# Minibinder substitutions at a helical face of ribonuclease H

A methionine on a helix of bacterial ribonuclease H, flanked by a tyrosine and a lysine, marked the middle of the site studied here. An 87-residue minibinder laid its β-strands across this surface. All structures and binding effects were inferred by computation, not observed in experiments.

Target sequence: MLHIRAYIDGAAKGNPGYAGAGILLIDEKDNAELMRLSVPLGKQTNNIAEYSALIIALEKSLELGAERIDIFSDSQLLVRQMTGEYKIKNQAIAKIAMKAYNLLARFEKYGFKYIPREQNKIADHLASLAAAAQ

Starting binder sequence: DIYDIEIEFEDKNVNFLYAYSDDGKKLFLMFLVRDEDTGNPIPYPAEIDLSEDDDKDDIKKKVKKVVKKFSKEIGKNLEFEVEIYRN

Backbone model:
């Protein structure tokens, strides 16, 4: 069974602005790094960049054959929206969240956990690099 | 596009989200039902065709109809309330 810890972050130079997604995938079993990605997103809001990073992490984890995923994010909004604590009212975010839920349904188990930004530095750096490279 | 939709289910294992199509002619809904075995939400998508003439009450009726259809699909008699607000 492949169990992935996925660290995600989105960054934008302005809101909206040139944005990037940062993704770090770790194998829970041995703490080995499976993948890191720095993905340019074009012009996006900060929140859309955060959700885009989520989609990329889910798609790549399924491609790697993960059966379980735990998502770590420094966005309290994203975590609370995806766990159902907060409603999703923004239309663009709702569409991305629907895609995320369809992908999540393909895992045997999943979870979301908020972490402080200082514990998400690699994903933050990867997102910032992608945002800056545009 | 101009209306916010609230659905309150008495069953705490049921939630939902929604979005309008870009042209405003469709309303996409997704009901999320917590799976008892895994604890994960199972998505049940639904779609509503909207008319230019639909007012708050028309949308409410269409949403209620979709919720009742979803309730039958999952084999439950869900208790729910729908409220429609102008954005």
């Amino acid at each position: 069974m492949l169990h992935i810890r996925a660290y995600i972050d989105g960054a934008a130079k302005g809101n909206p602005g040139y944005a990037g997604a940062g993704i770090l995938l770790i194998d829970e079993k041995d703490n080995a790094e499976l993948m890191r990605l720095s993905v340019p997103l074009g012009k996006q809001t900060n929140n859309i960049a955060e959700y885009s990073a989520l989609i990329i992490a889910l798609e790549k984890s399924l491609e790697l054959g993960a059966e379980r995923i735990d998502i770590f994010s420094d966005s309290q909004l994203l975590v609370r929206q995806m766990t159902g604590e907060y409603k999703i009212k923004n239309q663009a975010i709702a569409k991305i969240a629907m895609k995320a839920y369809n992908l999540l349904a393909r895992f045997e188990k999943y979870g979301f956990k908020y972490i402080p930004r200082e514990q998400n530095k690699i994903a933050d750096h990867l997102a910032s690099l992608a945002a800056a490279a545009q | 596009d101009i209306y916010d939709i609230e659905i309150e289910f008495e069953d705490k294992n049921v939630n939902f989200l929604y979005a309008y199509s870009d042209d405003g002619k469709k309303l996409f809904l997704m009901f999320l039902v917590r799976d008892e075995d895994t604890g994960n939400p199972i998505p049940y998508p639904a779609e509503i065709d909207l008319s230019e003439d639909d007012d708050k009450d028309d949308i409410k009726k269409k949403v209620k109809k979709v919720v009742k259809k979803f309730s039958k699909e999952i084999g439950k008699n869900l208790e729910f309330e729908v409220e429609i607000y102008r954005n």

In the starting model, binder L17, F28 and M30 surrounded target M98. Binder M30, L32 and P41 lay against target Y101, and A19 rested on target K95. Salt bridges joined binder E6 and E8 to target K87, and binder D22 to K95. The backbone of binder Y20 was hydrogen-bonded to target Q91 and K95, while binder N40 bonded to the backbone of target Y110.

Each design was made from the best design so far, called the parent, and compared with it. All substitutions were in the binder. Residues numbered above 80 in this text belong to the target.

## Strands 2 and 3 over the target helix

Design 1 combined L17->F, A19->T and F28->I and was computed to be about neutral, so the starting binder remained the parent. On strand 2, L17 had touched target A94 and M98, and the larger ring also reached I88, A97 and Y101. T19 added A94 to its contact with K95, and I28 on strand 3 still met M98. The backbone bonds of Y20 were lost, which may have offset the wider nonpolar coverage.

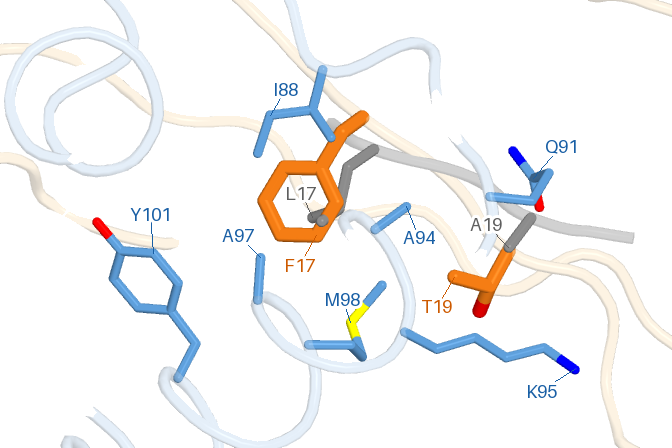
L17->F and A19->T near target A94, K95 and M98, with old side chains in gray, new ones in orange and target residues in blue. In every panel, a dashed line is a polar contact in that particular model; only those that persist from model to model count as bonds in the text.

L32->Y with T38->V, design 2, was computed to be strongly unfavorable and was discarded. Y32 kept the leucine's contact with target Y101 and added G84, but binder P41 lost its hold on Y101. Loop position 38 made no steady contact with either side chain. A bulky ring at 32 may have disturbed the neighboring packing.

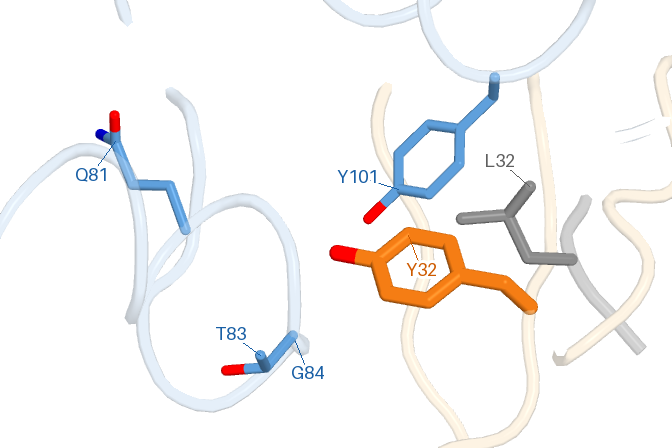
L32->Y near target G84 and Y101.

Design 3 carried L17->F, L29->I and M30->A. The set was predicted to be unfavorable and was not kept. F17 made the same broad contacts as in design 1, and position 29 only grazed target M98 before and after. M30 had spanned M98 and Y101, whereas alanine scarcely reached M98. Losing that long nonpolar side chain was the likeliest cost.

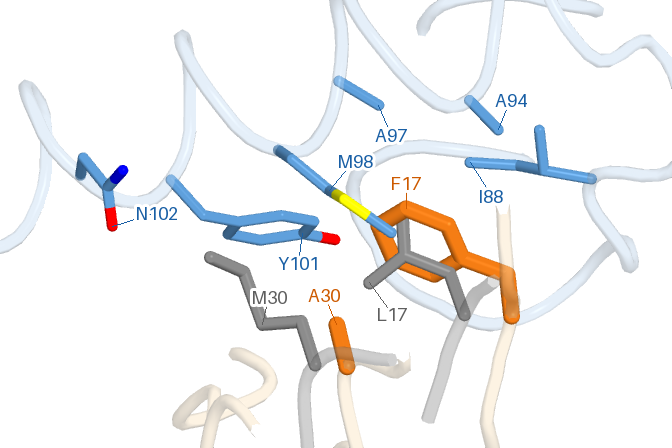
L17->F and M30->A near target M98 and Y101.

## The polar rim and strand 2

An unfavorable result was computed for design 4, D22->Y with N40->V, and the parent was retained. Tyrosine at loop position 22 gave up the salt bridge to target K95 and found no steady partner. V40 on strand 4 still lay against Y110 but had no amide to bond with its backbone. The binder shifted, with L17 leaving A94 and M98 for Q81 and I88, suggesting that one or both polar links had helped position the sheet.

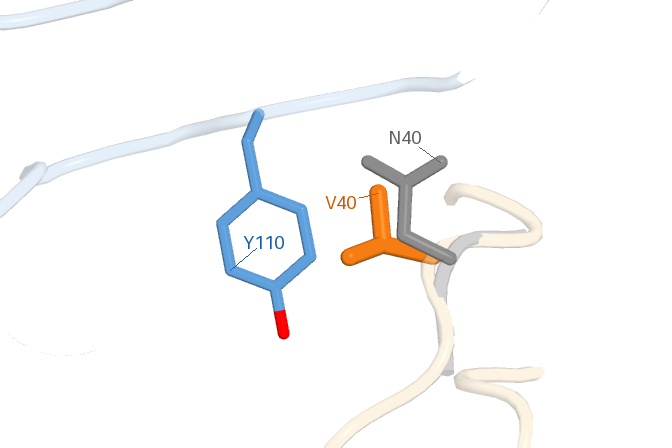
N40->V beside target Y110, with the old binder superposed on the new pose.

Design 5, A19->M and L32->M, was set aside as strongly unfavorable in the calculation. M19 extended from target K95 to M98, and M32 met Y101 as leucine had. Meanwhile, L17 lost A94, and K95 lost both its bond to the Y20 backbone and its salt bridge to D22. The longer side chain at 19 may have interfered around K95, although L32->M could also have contributed.

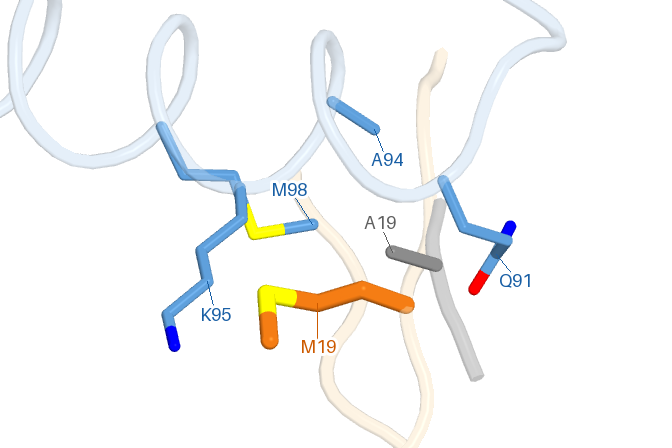
A19->M near target K95 and M98.

Y18->A and A19->V, in design 6, were computed to make little difference and were not adopted. Y18 had only brushed the target helix, and A18 formed a backbone hydrogen bond to Q91. V19 covered A94 and M98 as well as K95. These gains were perhaps balanced by the loss of the L17 contact with A94 and the Y20 bond to K95.

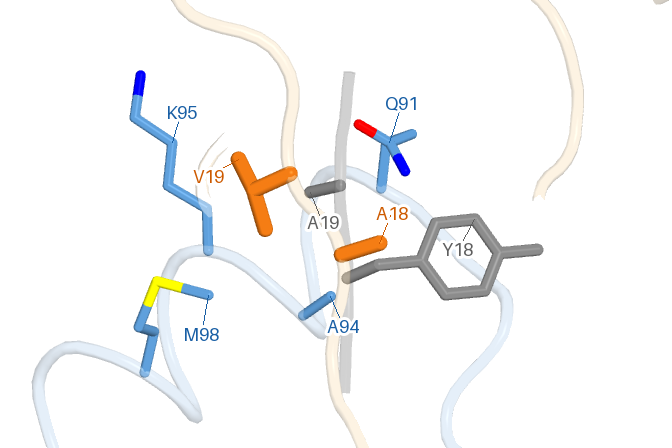
A19->V and Y18->A near target Q91, A94, K95 and M98.

For design 7, with E6->Q, L17->K and L29->V, the computed effect was strongly unfavorable, and the parent stood. No reliable binding arrangement emerged, so new contacts could not be assigned. Glutamine removed a charge that had paired with target K87, and lysine put a charge where L17 had covered A94 and M98. Burying that charge would plausibly be costly. L29 had been only marginally involved.

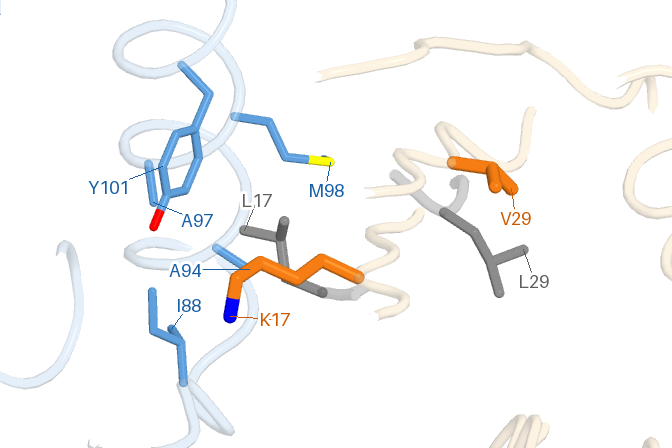
L17->K and L29->V near target A94 and M98.

Design 8 paired F16->L with D22->E and was predicted to be roughly neutral, leaving the parent in place. Position 16 had no steady contact in either form. Glutamate preserved the salt bridge to target K95, suggesting that this loop could accommodate an acid of either length.

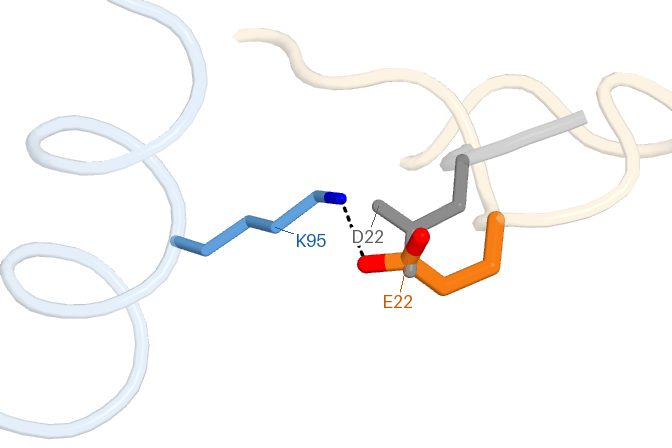
D22->E beside target K95.

L17->F, A19->F and N40->V together formed design 9, which was also computed to be about neutral and was not taken forward. F17 again spread from target I88 to Y101, and F19 added A94 and M98 to K95. However, F28 lost M98, Y20 lost its bond to K95, and V40 kept only the packing against Y110. The rings appeared to replace existing interactions as much as add to them.

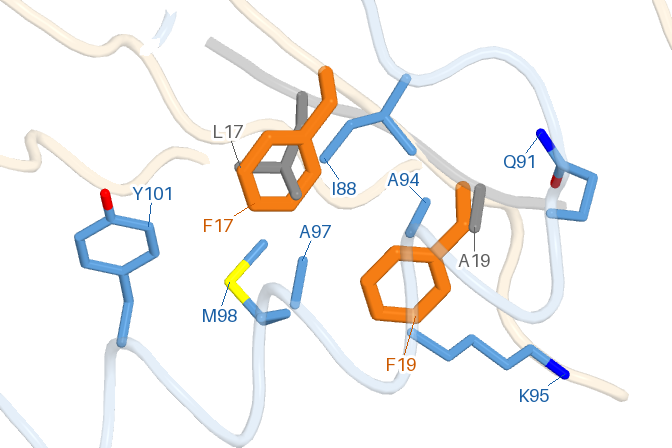
L17->F and A19->F near target I88, A94, K95, M98 and Y101.

Design 10, L17->M with N40->E, was computed to be unfavorable and was dropped. M17 reached the same target residues as F17 had. E40 lost the asparagine's hydrogen bond and barely met Y110 and G111. A carboxylate cannot donate a hydrogen bond as an amide can, but design 9 had tolerated losing this bond, so the lost packing or the methionine may also have mattered.

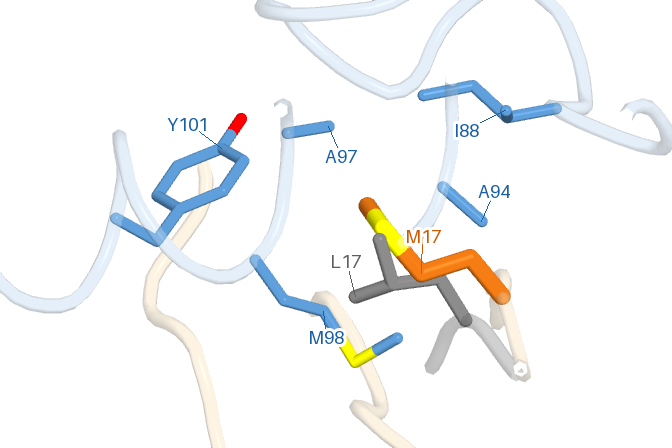
L17->M near target I88, A94, A97, M98 and Y101.

The substitutions E6->V, Y20->H and D22->A in design 11 were predicted to be unfavorable and were not retained. H20 kept the backbone bonds to target Q91 and K95 and added another hydrogen bond to Q91. V6 and A22 could not form the salt bridges to K87 and K95, and L17 lost A94. Removing the acids probably outweighed any benefit from histidine.

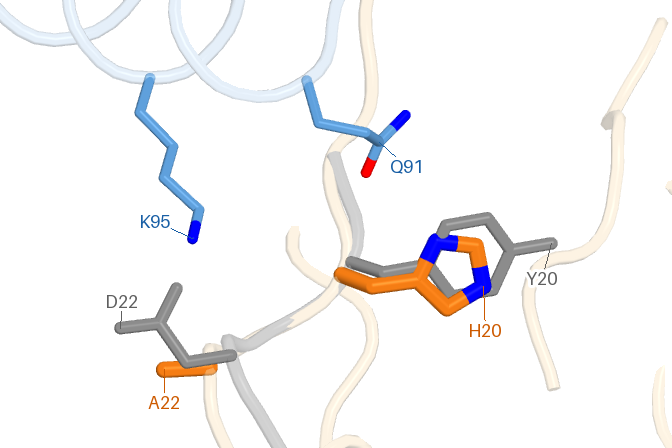
Y20->H and D22->A near target Q91 and K95.

## The sheet around target M98 and Y101

Design 12 introduced A19->L, D22->E and M30->H, with a strongly unfavorable computed result that left the parent unchanged. L19 added target Q91 and M98 to K95, while Y20 lost its bond to K95. E22 kept the salt bridge, as in design 8. H30 touched M98 but not Y101, and its polar ring may have suited this nonpolar patch poorly.

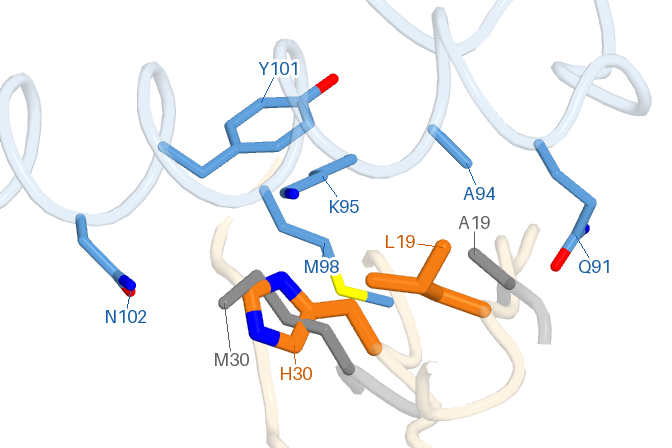
A19->L and M30->H near target K95, M98 and Y101.

Little change was predicted for design 13, Y20->K with L29->I, and it did not replace the parent. K20 kept the bonds to target Q91 and K95, which used the backbone and so did not require tyrosine. I29 lost only a glancing contact with M98. Its tolerance here further implicated M30->A in design 3.

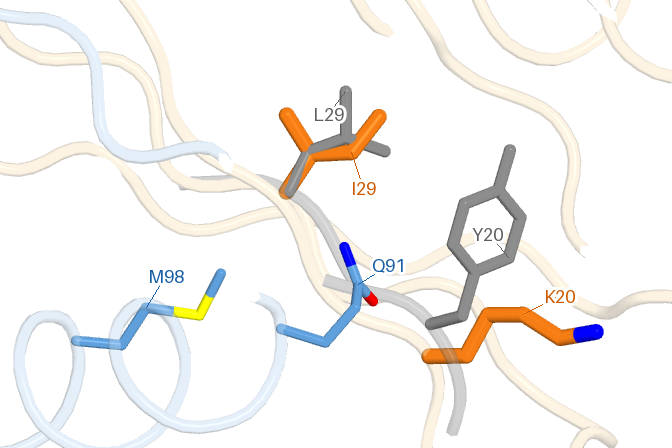
Y20->K and L29->I near target Q91 and M98.

L17->M and M30->V, design 14, were computed to be strongly unfavorable and were discarded. M17 gained target I88, A97 and Y101 but lost A94. The short, branched V30 reached only M98. Like alanine and histidine, it failed to span M98 and Y101, although L17->M had also appeared in an unfavorable design and could have shared the cost.

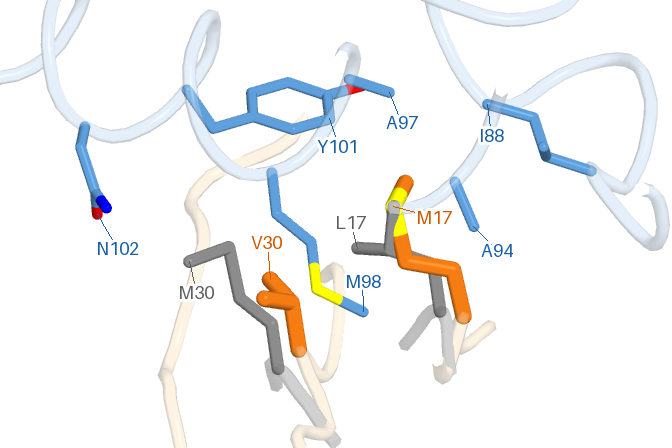
L17->M and M30->V near target A97, M98 and Y101.

Design 15 joined Y18->E to A19->L and was likewise strongly unfavorable by computation, so the parent was kept. E18 formed a backbone bond to target Q91, and L19 contacted Q91, K95 and M98. L17 lost A94 and Y20 lost its bond to K95. The neutral design 6 had shown much the same changes, so the contacts did not explain this result.

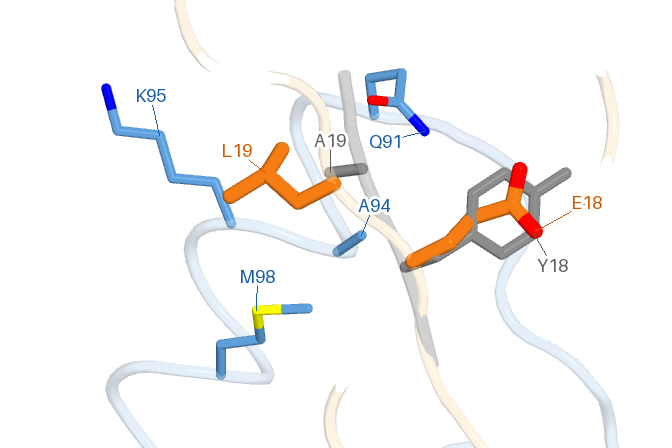
A19->L and Y18->E near target Q91, K95 and M98.

Design 16, comprising E8->P, Y18->R and L32->K, was computed to be strongly unfavorable and was not pursued. The model gave no dependable placement on the target. Proline removed the acid that had paired with target K87 and could have disrupted strand 1. Lysine replaced a nonpolar contact with Y101, and arginine added a charge at the edge of the interface. Their effects could not be separated.

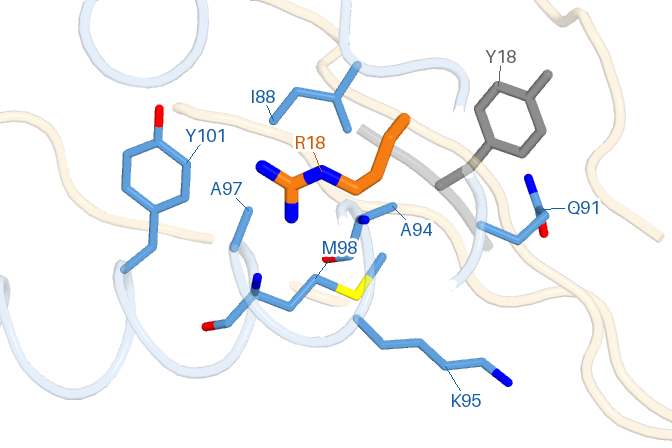
Y18->R near target Q91, A94 and M98, with the variant superposed on the parent's pose.

## Strand 4 and the outer positions

A19->F, P41->A and E47->I, in design 17, were computed to be favorable, and all were carried into a new parent. F19 added target Q91 and M98 to K95. On strand 4, A41 kept the contact with Y101, gained T83 and formed a backbone hydrogen bond to Y110. Alanine has the backbone NH that proline lacks, which may have allowed this bond. Position 47 remained without steady contact. Elsewhere, Y18 settled on Q91 and R34 on E85, while Y20 lost its bond to K95. No substitution could be credited alone, and F19 had already appeared in the neutral design 9.

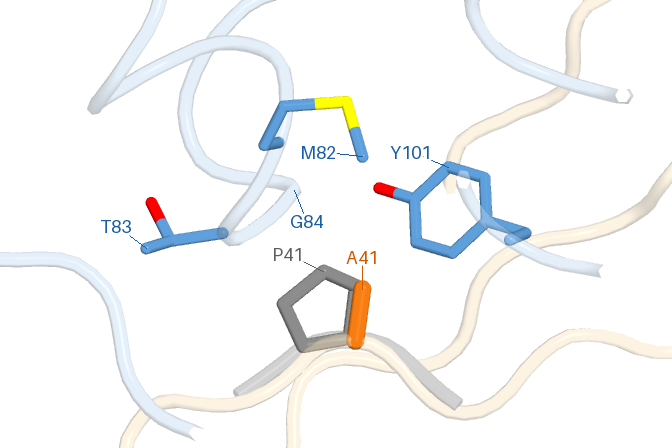
P41->A near target T83 and Y101, with the old binder superposed on the new pose.

Design 18 added F16->N and Y20->H to that parent. It was predicted to be favorable and became the parent in turn. Y20 had rested against target Q91, whereas H20 made an additional hydrogen bond to it while keeping the backbone bond. Histidine's ring nitrogens suit a glutamine partner, and here, unlike in design 11, the binder's acids were left in place. N16 only brushed K87 and I88, much as F16 had brushed I88, but the backbone of binder I7 gained a bond to K87. Either substitution could have contributed.

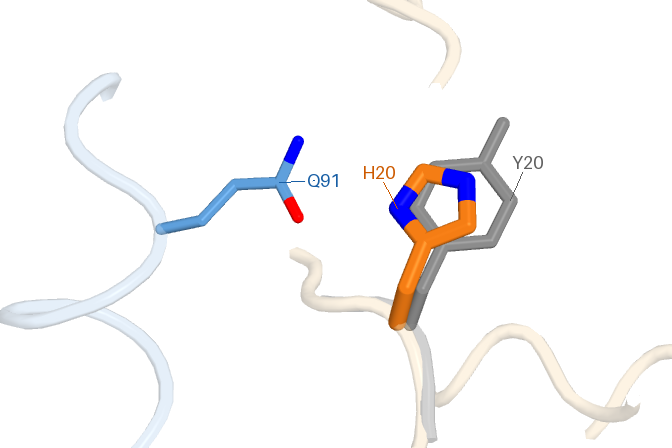
Y20->H beside target Q91.

D1->Q and K69->R, design 19, were computed to be about neutral and were not adopted. Neither the N-terminal position nor position 69 in the binder's helix made steady target contact before or after, consistent with the lack of effect.

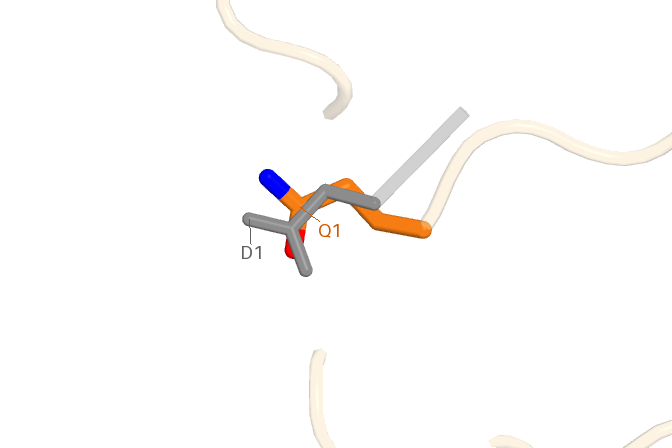
D1->Q, with no target residue close enough to be drawn.

## The resulting interface

Design 18 was the best overall, with a confidently modelled interface and a favorable predicted effect relative to the start. It carried F16->N, A19->F, Y20->H, P41->A and E47->I. In its model, A41 touched target T83 and Y101, but the backbone bond to Y110 seen in design 17 was not among its contacts.

Final binder sequence: DIYDIEIEFEDKNVNNLYFHSDDGKKLFLMFLVRDEDTGNAIPYPAIIDLSEDDDKDDIKKKVKKVVKKFSKEIGKNLEFEVEIYRN

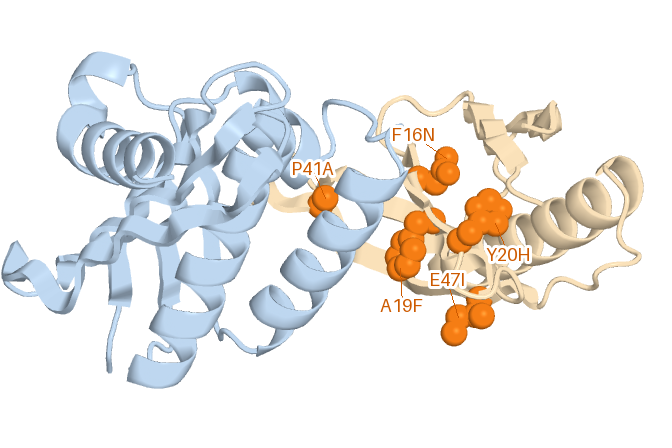
The final complex, with the target in pale blue, the binder in pale orange and side chains that differ from the start as orange spheres.

The predictions favored a nonpolar center over target M98 and Y101, formed by binder L17, F28, M30 and L32. Methionine at 30 spanned both target residues, and every design replacing M30 or L32 was unfavorable, though always with other substitutions present. Position 17 accepted leucine or phenylalanine. Position 19 accepted alanine, threonine, valine or phenylalanine, while leucine and methionine appeared only in strongly unfavorable designs.

At the rim, the models favored acids facing target K87 and K95, as at binder positions 8 and 22, and a hydrogen-bonding side chain at 20 for Q91. The best design also had asparagine at 40 for the Y110 backbone and a small residue at 41. The predictions argued against putting charges at 17 or 32, shortening the side chain at 30, removing the rim salt bridges, or adding bulk that displaced existing contacts.